# Fitting a minibinder to a Lysobacter DUF6869 protein

A surface that mixes exposed aromatic rings with many acidic side chains poses a chemical problem. Covering the rings rewards nonpolar contact, but covering a carboxylate strips away water that something must replace. The DUF6869 domain-containing protein from Lysobacter presents such a surface, here to a three-helix binder of 68 residues. All structures and binding effects below are computed, not measured.

Target sequence: MAWPFDSEEQLDEWVEAFIEEHKEEPPEDPDALEAFFQAKAAATNQSSDIETLLSDPEMFAIHQGHEEDVWRFILKVIARRPPKHVLGYLAAGLLEDLIAFRGWQFIDRIEAEAEKDPLFRNTLHGVWRNASSEEIWERVVRARGEEKDLLH

Starting binder: MMSRKALLFFLRFALFRFFIHIEKYEDASELDRRIIEYIESIDEEELDEEQRRLVEKAKRVIKELKEQ

The predicted pose of the binder on its target:
């Protein structure tokens, strides 16, 4: 599957694949945790475009000028109301990197979306500052509010 | 040590889990303490730049949790 998307249907397919890939909650058993992530990594090699989006800034669509498609992808994932651990992967991956590298481009939209969608607002709590400027980060913190439990 | 992909998935899971589930280090579950110990044991010299950046972020978060 190539980036950028060839069609809206292909974007929706990526959204469903992302949710399916991450829907299984990691085990509470510490001794099982490493094996879980090793198996997860092995299983996702066949659908590597999503992993590239999540893990490799040099392959990252944000650096290659596809950041608007990443924004659309993020919104579509959240619109599907997936389980919290899926939102966690999204937040600590694509959303965080979008803010860190393109914060000025998206911050107004992030504030607007957080105001109107409690689930988006709560997803922002999974975002860490990363490389964000102090000004962008302060705006993100204000936008997400103090309530972490809206994901439940 | 986990493969590159596995480590990245694990670190993003850990960061999200710490923020959602732990307000203070003394409230950490046994699972969370094991995750923290694993992250603190990672030798950053064996990592590529992307892994190192994420590990450094995770260690910074852990330090903040311990200092509350």
């Amino acid at each position: 599957m190539a980036w950028p998307f060839d069609s809206e249907e292909q974007l929706d397919e990526w959204v469903e694949a992302f949710i399916e890939e991450h829907k299984e909650e990691p085990p509470e058993d510490p001794d099982a945790l490493e094996a879980f992530f090793q198996a997860k990594a092995a299983a996702t090699n066949q659908s590597s475009d999503i992993e590239t989006l999540l893990s490799d800034p040099e392959m990252f669509a944000i650096h290659q000028g596809h950041e608007e498609d990443v924004w659309r992808f993020i919104l579509k994932v959240i619109a599907r109301r997936p389980p919290k651990h899926v939102l966690g992967y999204l937040a600590a991956g694509l959303l965080e990197d979008l803010i860190a590298f393109r914060g000025w481009q998206f911050i107004d939209r992030i504030e607007a979306e957080a105001e109107k969608d409690p689930l988006f607002r709560n997803t922002l709590h999974g975002v860490w500052r990363n490389a964000s400027s102090e000004e962008i980060w302060e705006r993100v913190v204000r936008a997400r509010g103090e309530e972490k439990d809206l994901l439940h | 040590m986990m493969s590159r992909k596995a480590l990245l998935f694990f670190l993003r899971f850990a960061l999200f889990r710490f923020f959602i589930h732990i307000e203070k280090y003394e409230d950490a579950s046994e699972l969370d303490r094991r995750i923290i110990e694993y992250i603190e044991s990672i030798d950053e010299e064996e990592l590529d730049e992307e892994q190192r950046r994420l590990v450094e972020k995770a260690k910074r978060v852990i330090k903040e949790l311990k200092e509350q």

Each mutant is made from, and compared with, the reference, the best design so far. Edited residues always belong to the binder, and the partners they touch belong to the target.

## The aromatic face of helix 1

Q: Binder Phe9 packs against target His22, Phe37, Lys40 and Ala41, Phe13 against Pro26, Leu33, Phe37 and Tyr89, and Phe19 against His125, Trp128 and Lys148. What does F9K+F13G+F19L do?

A: It is predicted to be severely damaging, so the start remains the reference. No reliable binding mode emerges. Losing so much aromatic surface is a likely cause, and glycine may also loosen the helix.

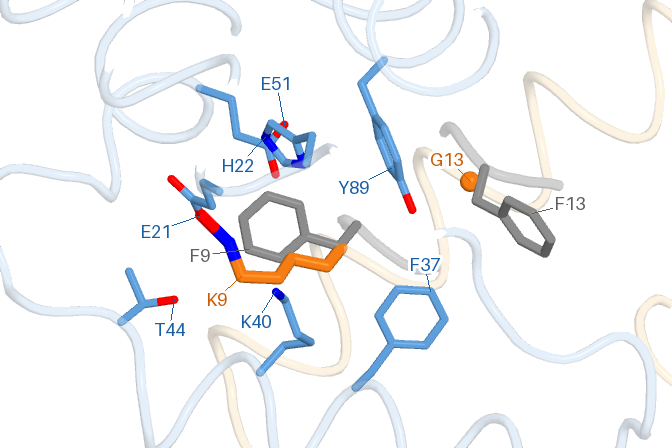
F9K and F13G near target His22, Phe37 and Tyr89, with old side chains gray, new ones orange and target residues blue. Throughout, dashed lines are the polar contacts of just the one model drawn; the text counts only contacts that most of the models share.

Q: Binder Met1 only grazes target Glu34 and Gln38, while Phe9 lies against Phe37 and its neighbors. How does M1R+F9Y fare?

A: The pair is predicted to be tolerated, without displacing the reference. Arg1's backbone hydrogen-bonds to Glu34 and Gln38. Tyr9 keeps the packing and hydrogen-bonds to Glu21 and Thr44, perhaps only repaying the cost of desolvating its hydroxyl.

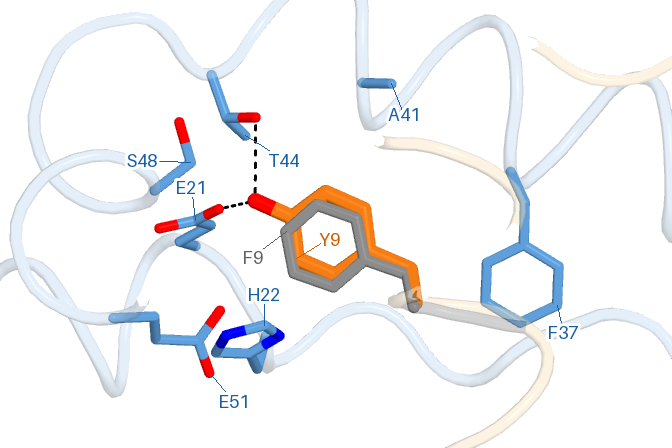
F9Y beside target Glu21, Phe37 and Thr44.

Q: Binder Ala6 meets target Phe37 and Gln38, and Leu31, on helix 2, meets Glu28, Pro30 and Leu33. What follows from A6V+L31F?

A: This mutant is predicted to be plainly damaging and is dropped. Its placement on the target is uncertain; either larger side chain might crowd a close fit.

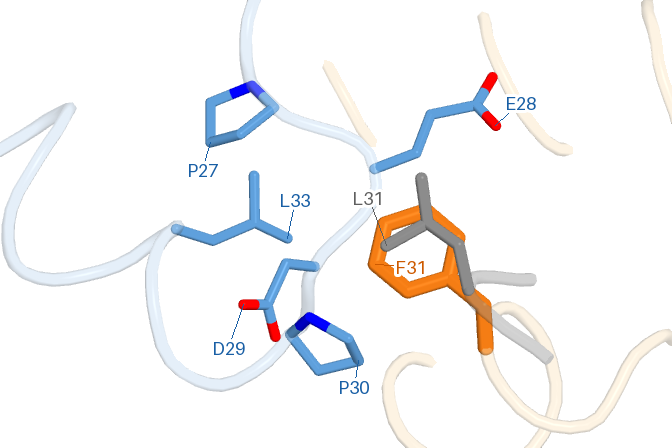
L31F near target Glu28, Pro30 and Leu33.

Q: Binder Phe10 touches target Phe37, Phe16 touches Lys84, Gly88, Gly126 and Leu151, and Phe19 lies against Trp128 and Lys148. What about F10Y+F16Y+F19S?

A: Predicted to be strongly advantageous, it becomes the reference. Tyr10 adds Leu33, Tyr16 settles on His85 and Gly88, and Ser19 fits against Gly126 and Trp128. Elsewhere, binder Arg53 pairs with target Asp56, and binder Lys57 bonds to the Ala92 backbone. A smaller residue 19 may let the helices seat better, though no edit is isolated.

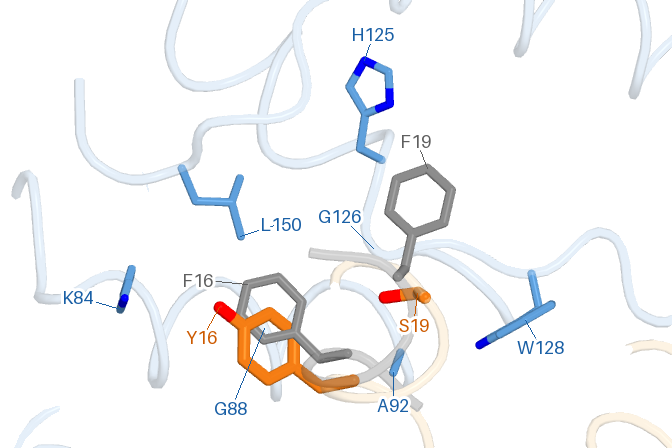
F16Y and F19S near target Gly88, Gly126 and Trp128.

Q: Binder Ile20 brushes target His125 and Gly126, and Arg60 brushes Asn130. Does I20L+R60Y matter?

A: The change is predicted to be neutral, and the reference stands. Leu20 packs on His125, while Tyr60 finds no lasting partner. Both positions seem peripheral in this pose.

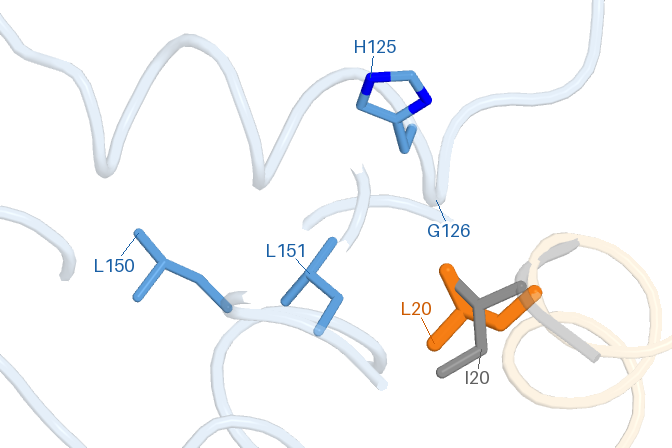
I20L beside target His125 and Gly126.

## Around target Glu21, Glu51 and Phe37

Q: Binder Phe9 now also contacts target Glu21 and Glu51. Arg12 forms a salt bridge with Glu51 and packs on Ser55 and Tyr89. What does F9L+R12N do?

A: It is predicted to be tolerated but is not adopted. Leu9 retains Phe37, Lys40 and Ala41, and Asn12 retains Tyr89. Binder Lys5 gains a salt bridge to Glu21, possibly offsetting the lost one.

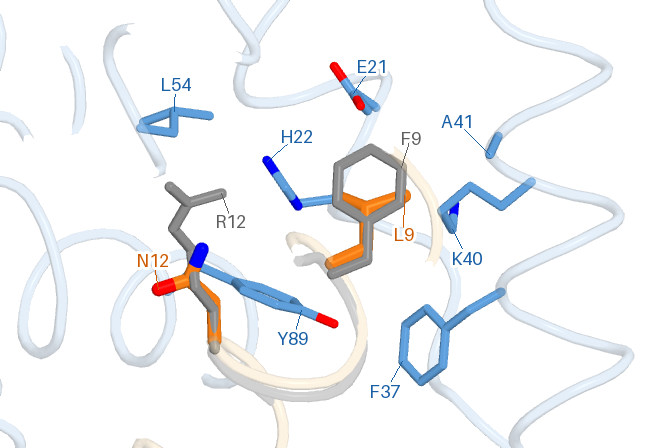
F9L and R12N near target Glu21, Phe37 and Tyr89.

Q: Binder Phe9 lies between target Phe37 and those glutamates, and Arg53, on helix 3, pairs with Asp56. How does F9R+R53F fare?

A: This exchange is predicted to be plainly advantageous and is carried forward. Arg9 bridges Glu21 and Glu51 while still packing on Phe37, Lys40 and Ala41. Phe53 covers Asp56, Asp97 and Phe101. Arginine's hydrocarbon stem and charged tip plausibly suit this mixed site, but the added ring at 53 may contribute too.

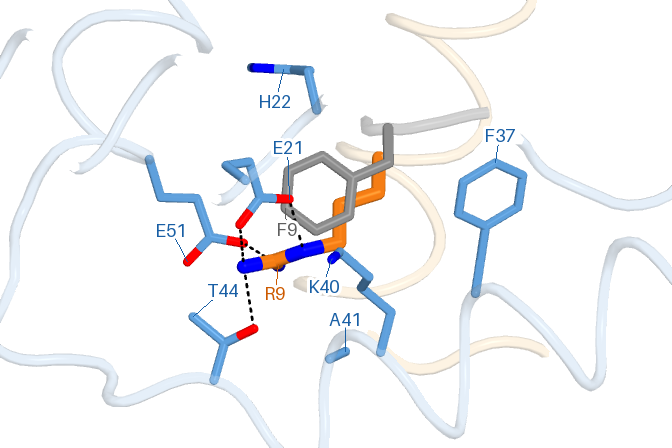
F9R among target Glu21, Phe37 and Glu51.

Q: Binder Lys5 rests on target Glu51, Arg12 pairs with Glu21 and touches Leu54 and Tyr89, and Ile35 meets Leu33. What follows from K5T+R12A+I35W?

A: The prediction is severely damaging, and the edits are discarded. The model cannot place the binder with confidence. Since Arg12 was replaceable earlier, removing its possible stand-in Lys5 as well, or crowding position 35, may be responsible.

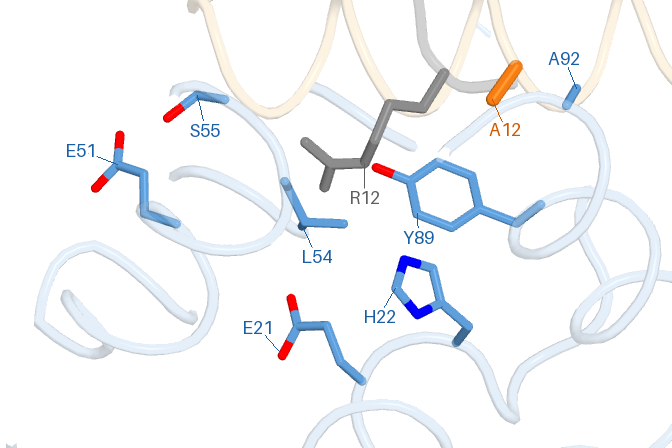
R12A near target Glu21, Leu54 and Tyr89.

Q: Binder Tyr10 covers target Leu33 and Phe37, Ile20 now touches Gly88 and Leu151, and Ile35 meets Leu33. What about Y10R+I20L+I35F?

A: It is predicted to be highly damaging and is set aside. Arg10 pairs with Glu34 but leaves Leu33, while Leu20 and Phe35 keep their partners. The binder shifts, and its N-terminus releases Glu34 and Gln38. Disturbed packing around Leu33 is a plausible cause.

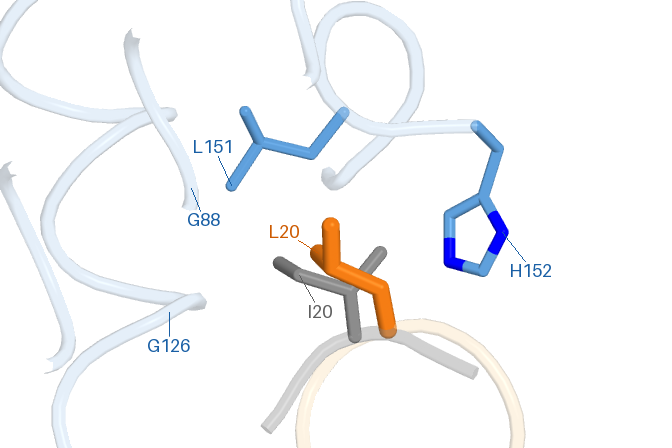
I20L beside target Gly88 and Leu151.

Q: Binder Ala6 sits against target Phe37 and Gln38, Arg9 bridges Glu21 and Glu51, and Leu54 touches Ser55. What does A6L+R9F+L54H do?

A: This combination is predicted to be severely damaging, leaving the reference unchanged. Leu6 moves to Lys40 and Ala41, Phe9 packs broadly without salt bridges, and His54 makes little contact. The binder's N-terminus again lets go, perhaps pushed away by the larger residue 6.

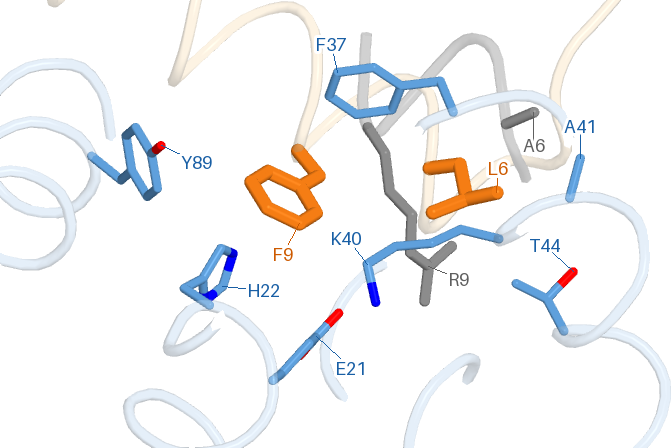
R9F and A6L near target Glu21, Phe37 and Ala41.

## Helices 1 and 3 along the target

Q: Binder Leu15 grazes target Ala92, Val61 packs on Trp128, and Glu64 skims the same ring. How does L15A+V61E+E64D fare?

A: It is predicted to be strongly damaging and is not kept. Ala15 gains packing and a backbone bond with Trp128, while Asp64 has no stable partner. Glu61 still touches Trp128 but approaches target Glu96, making repulsion a likely contributor.

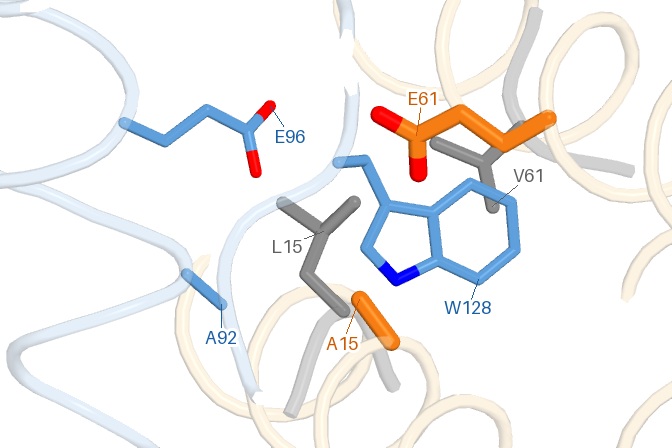
V61E and L15A near target Ala92, Glu96 and Trp128.

Q: Binder Lys5 touches target Glu51, Arg9 bridges Glu21 and Glu51, and Glu50 packs on Ser55 and Phe60. What follows from K5E+R9L+E50V?

A: The mutant is predicted to be plainly damaging, so the reference holds. Glu5 scarcely reaches Ala41, and Val50 moves to Asp56 and Pro57. Leu9 preserves packing but not the salt bridges. Less positive charge beside the target's glutamates probably hurts.

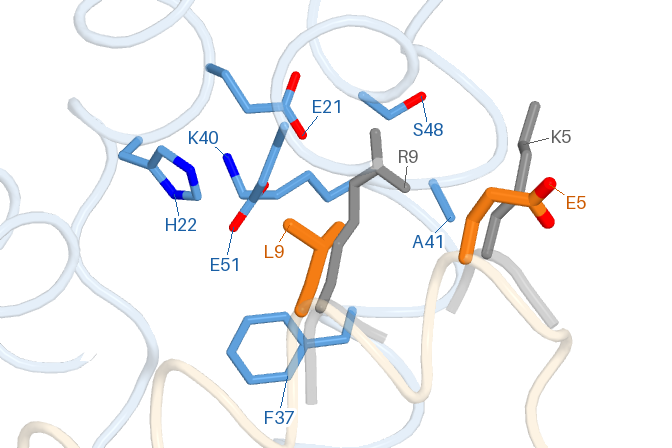
R9L and K5E near target Glu21, Phe37 and Glu51.

Q: Binder Lys57 pairs with target Glu96 and Asp97 and hydrogen-bonds to the Ala92 backbone; Val61 rests on Trp128. What about K57V+V61L?

A: These edits are predicted to be severely damaging and are dropped. Val57 loses steady contact, Leu61 stays on Trp128, and the binder shifts. The lysine probably anchors helix 3 in a way that a short hydrocarbon cannot.

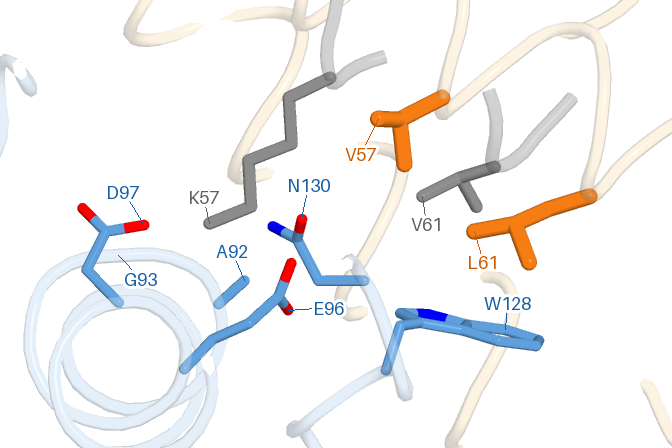
K57V and V61L near target Glu96, Asp97 and Trp128.

Q: Binder Ile20 packs on target Gly88 and Leu151, and Val61 on Trp128. What does I20N+V61K do?

A: Predicted to be plainly advantageous, this mutant becomes the reference. Lys61 keeps Trp128 and adds a salt bridge to Glu96. Asn20 keeps Leu151 and makes a backbone hydrogen bond with His152. Binder Tyr16 also bonds to the Leu151 backbone, and binder His21 packs on His152. Charge matching and a better hold on the target's tail may both help.

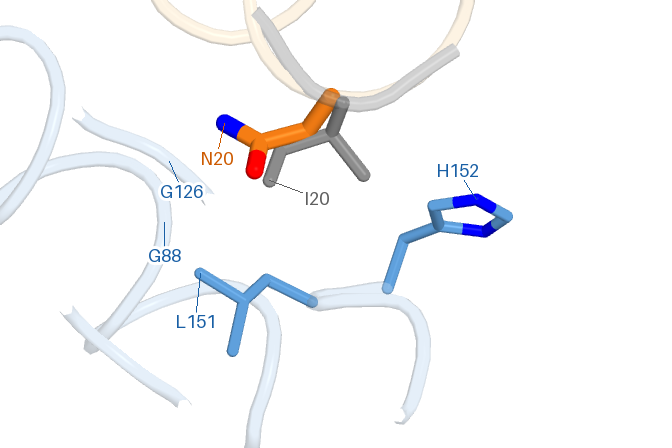
I20N beside target Leu151 and His152.

## Across the binding face

Q: Binder Leu8 contacts target Glu51 and Ser55, Tyr10 covers Leu33 and Phe37, and Leu31 meets Glu28, Pro30 and Leu33. How does L8N+Y10M+L31K fare?

A: It is predicted to be highly damaging and goes no further. Lys31 adds a salt bridge to Glu28, but Asn8 largely withdraws. Met10 and binder Phe13 lose Leu33, and binder Asn20 releases the target's tail. Thinner nonpolar packing seems to outweigh the new ion pair.

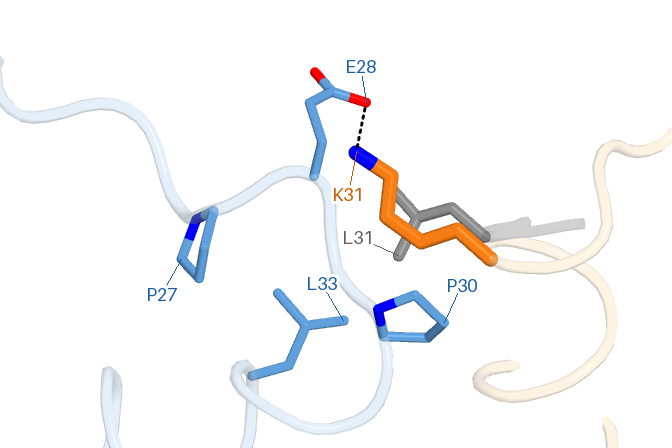
L31K near target Glu28, Pro30 and Leu33.

Q: Binder Ser19 touches target Trp128, and Leu54 touches Ser55. What follows from S19W+L54Y?

A: The pair is predicted to be severely damaging, and the reference stays. Trp19 packs widely and bonds to the His125 and Gly126 backbones; Tyr54 bonds to Ser55 and Glu58. However, binder Tyr16 and Asn20 lose their hold on Leu151 and His152. The bulky indole may displace that tail.

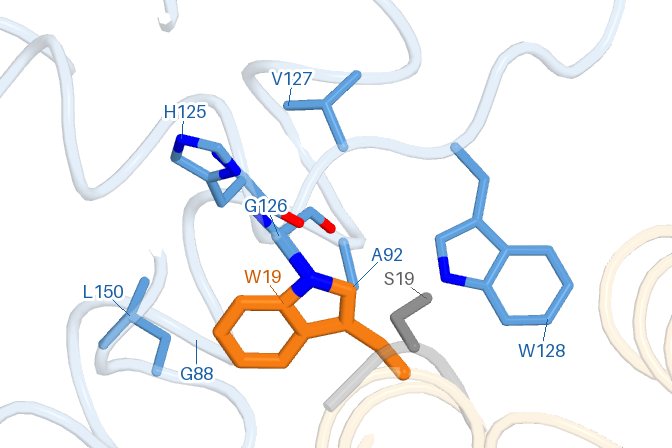
S19W among target His125, Gly126 and Trp128.

Q: Binder Leu8 meets target Glu51 and Ser55, Tyr16 packs on His85, Gly88 and Tyr89 while bonding to Leu151, and Tyr38 grazes Glu34. What about L8A+Y16L+Y38H?

A: This mutant is predicted to be plainly damaging and is rejected. His38 hydrogen-bonds to Glu34, while Ala8 hardly touches. Leu16 keeps the packing but cannot bond to Leu151, and binder Asn20 loses the tail too, a likely part of the cost.

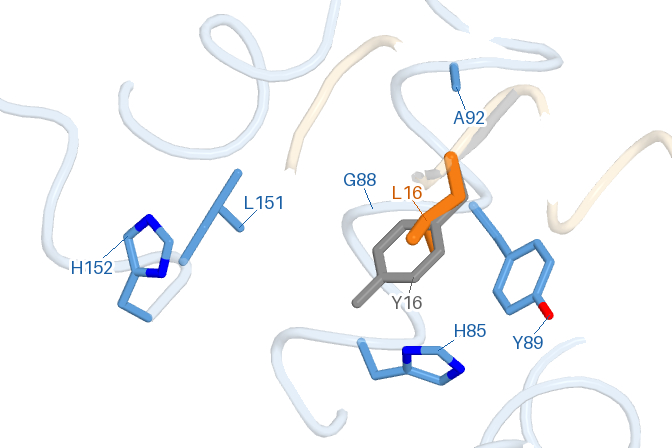
Y16L near target His85, Tyr89 and Leu151.

Q: Binder Met2 packs on target Glu34 and Gln38, and Arg9 bridges Glu21 and Glu51. What does M2F+R9Y do?

A: It is predicted to be strongly damaging, so neither edit is kept. Phe2 retains only Glu34. Tyr9 packs well and hydrogen-bonds to Glu21, but forms no salt bridge. Tyrosine earlier matched phenylalanine here, so both may fall short of arginine for lack of charge.

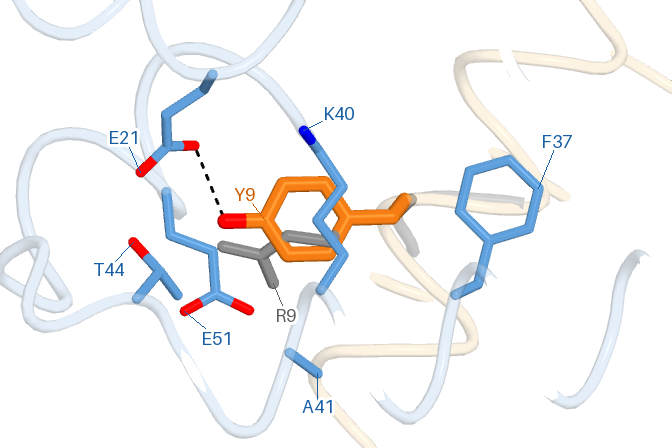
R9Y among target Glu21, Phe37 and Glu51.

Q: Binder Tyr16 bonds to the backbone of target Leu151, and Lys61 pairs with Glu96 while touching Trp128. How does Y16F+K61V fare?

A: The double reversion is predicted to be severely damaging, and the reference is retained. Both positions keep their packing, but the hydrogen bond and salt bridge vanish. These polar contacts appear important, though their shares cannot be separated.

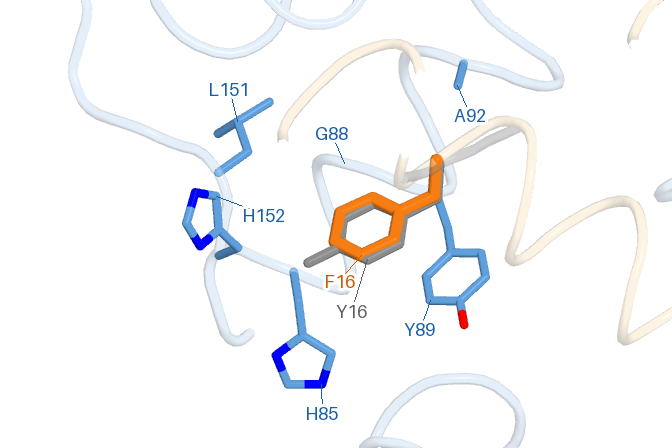
Y16F near target His85, Tyr89 and Leu151.

## What the target asks of a binder

The best design carries F9R+F10Y+F16Y+F19S+I20N+R53F+V61K. Its modelled interface is confident, and the combination is predicted to be strongly advantageous over the start.

Final binder: MMSRKALLRYLRFALYRFSNHIEKYEDASELDRRIIEYIESIDEEELDEEQRFLVEKAKRKIKELKEQ

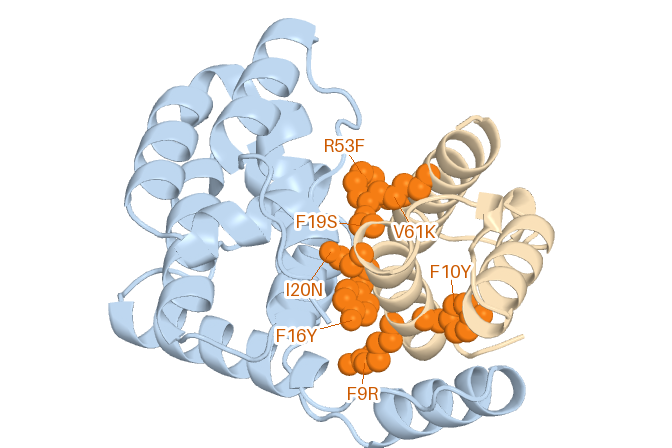
The final complex, with the target pale blue, the binder pale orange and side chains that differ from the start as orange spheres.

Because edits come in groups, single-position preferences are inferences. The predictions favor a nonpolar patch over target Leu33 and Phe37, built from aromatic binder residues 10 and 13, aliphatic Leu31 and Ile35, and a small Ala6. Binder Phe53 adds packing against target Phe101.

Around this patch they favor long, positive side chains that pack as well as pair: arginine at binder position 9, supported by Arg12, for target Glu21 and Glu51, and lysines at 57 and 61 for Glu96, Asp97 and Trp128. Near the target's tail they favor binder Tyr16 and Asn20 for hydrogen bonding, with a small residue at 19.

They disfavor added bulk at binder positions 6, 19 and 35, acids at 5 and 61, and uncharged replacements at 9, 57 and 61. A new contact is not expected to help much if making it costs the packing on target Leu33 or the hold on target Leu151 and His152.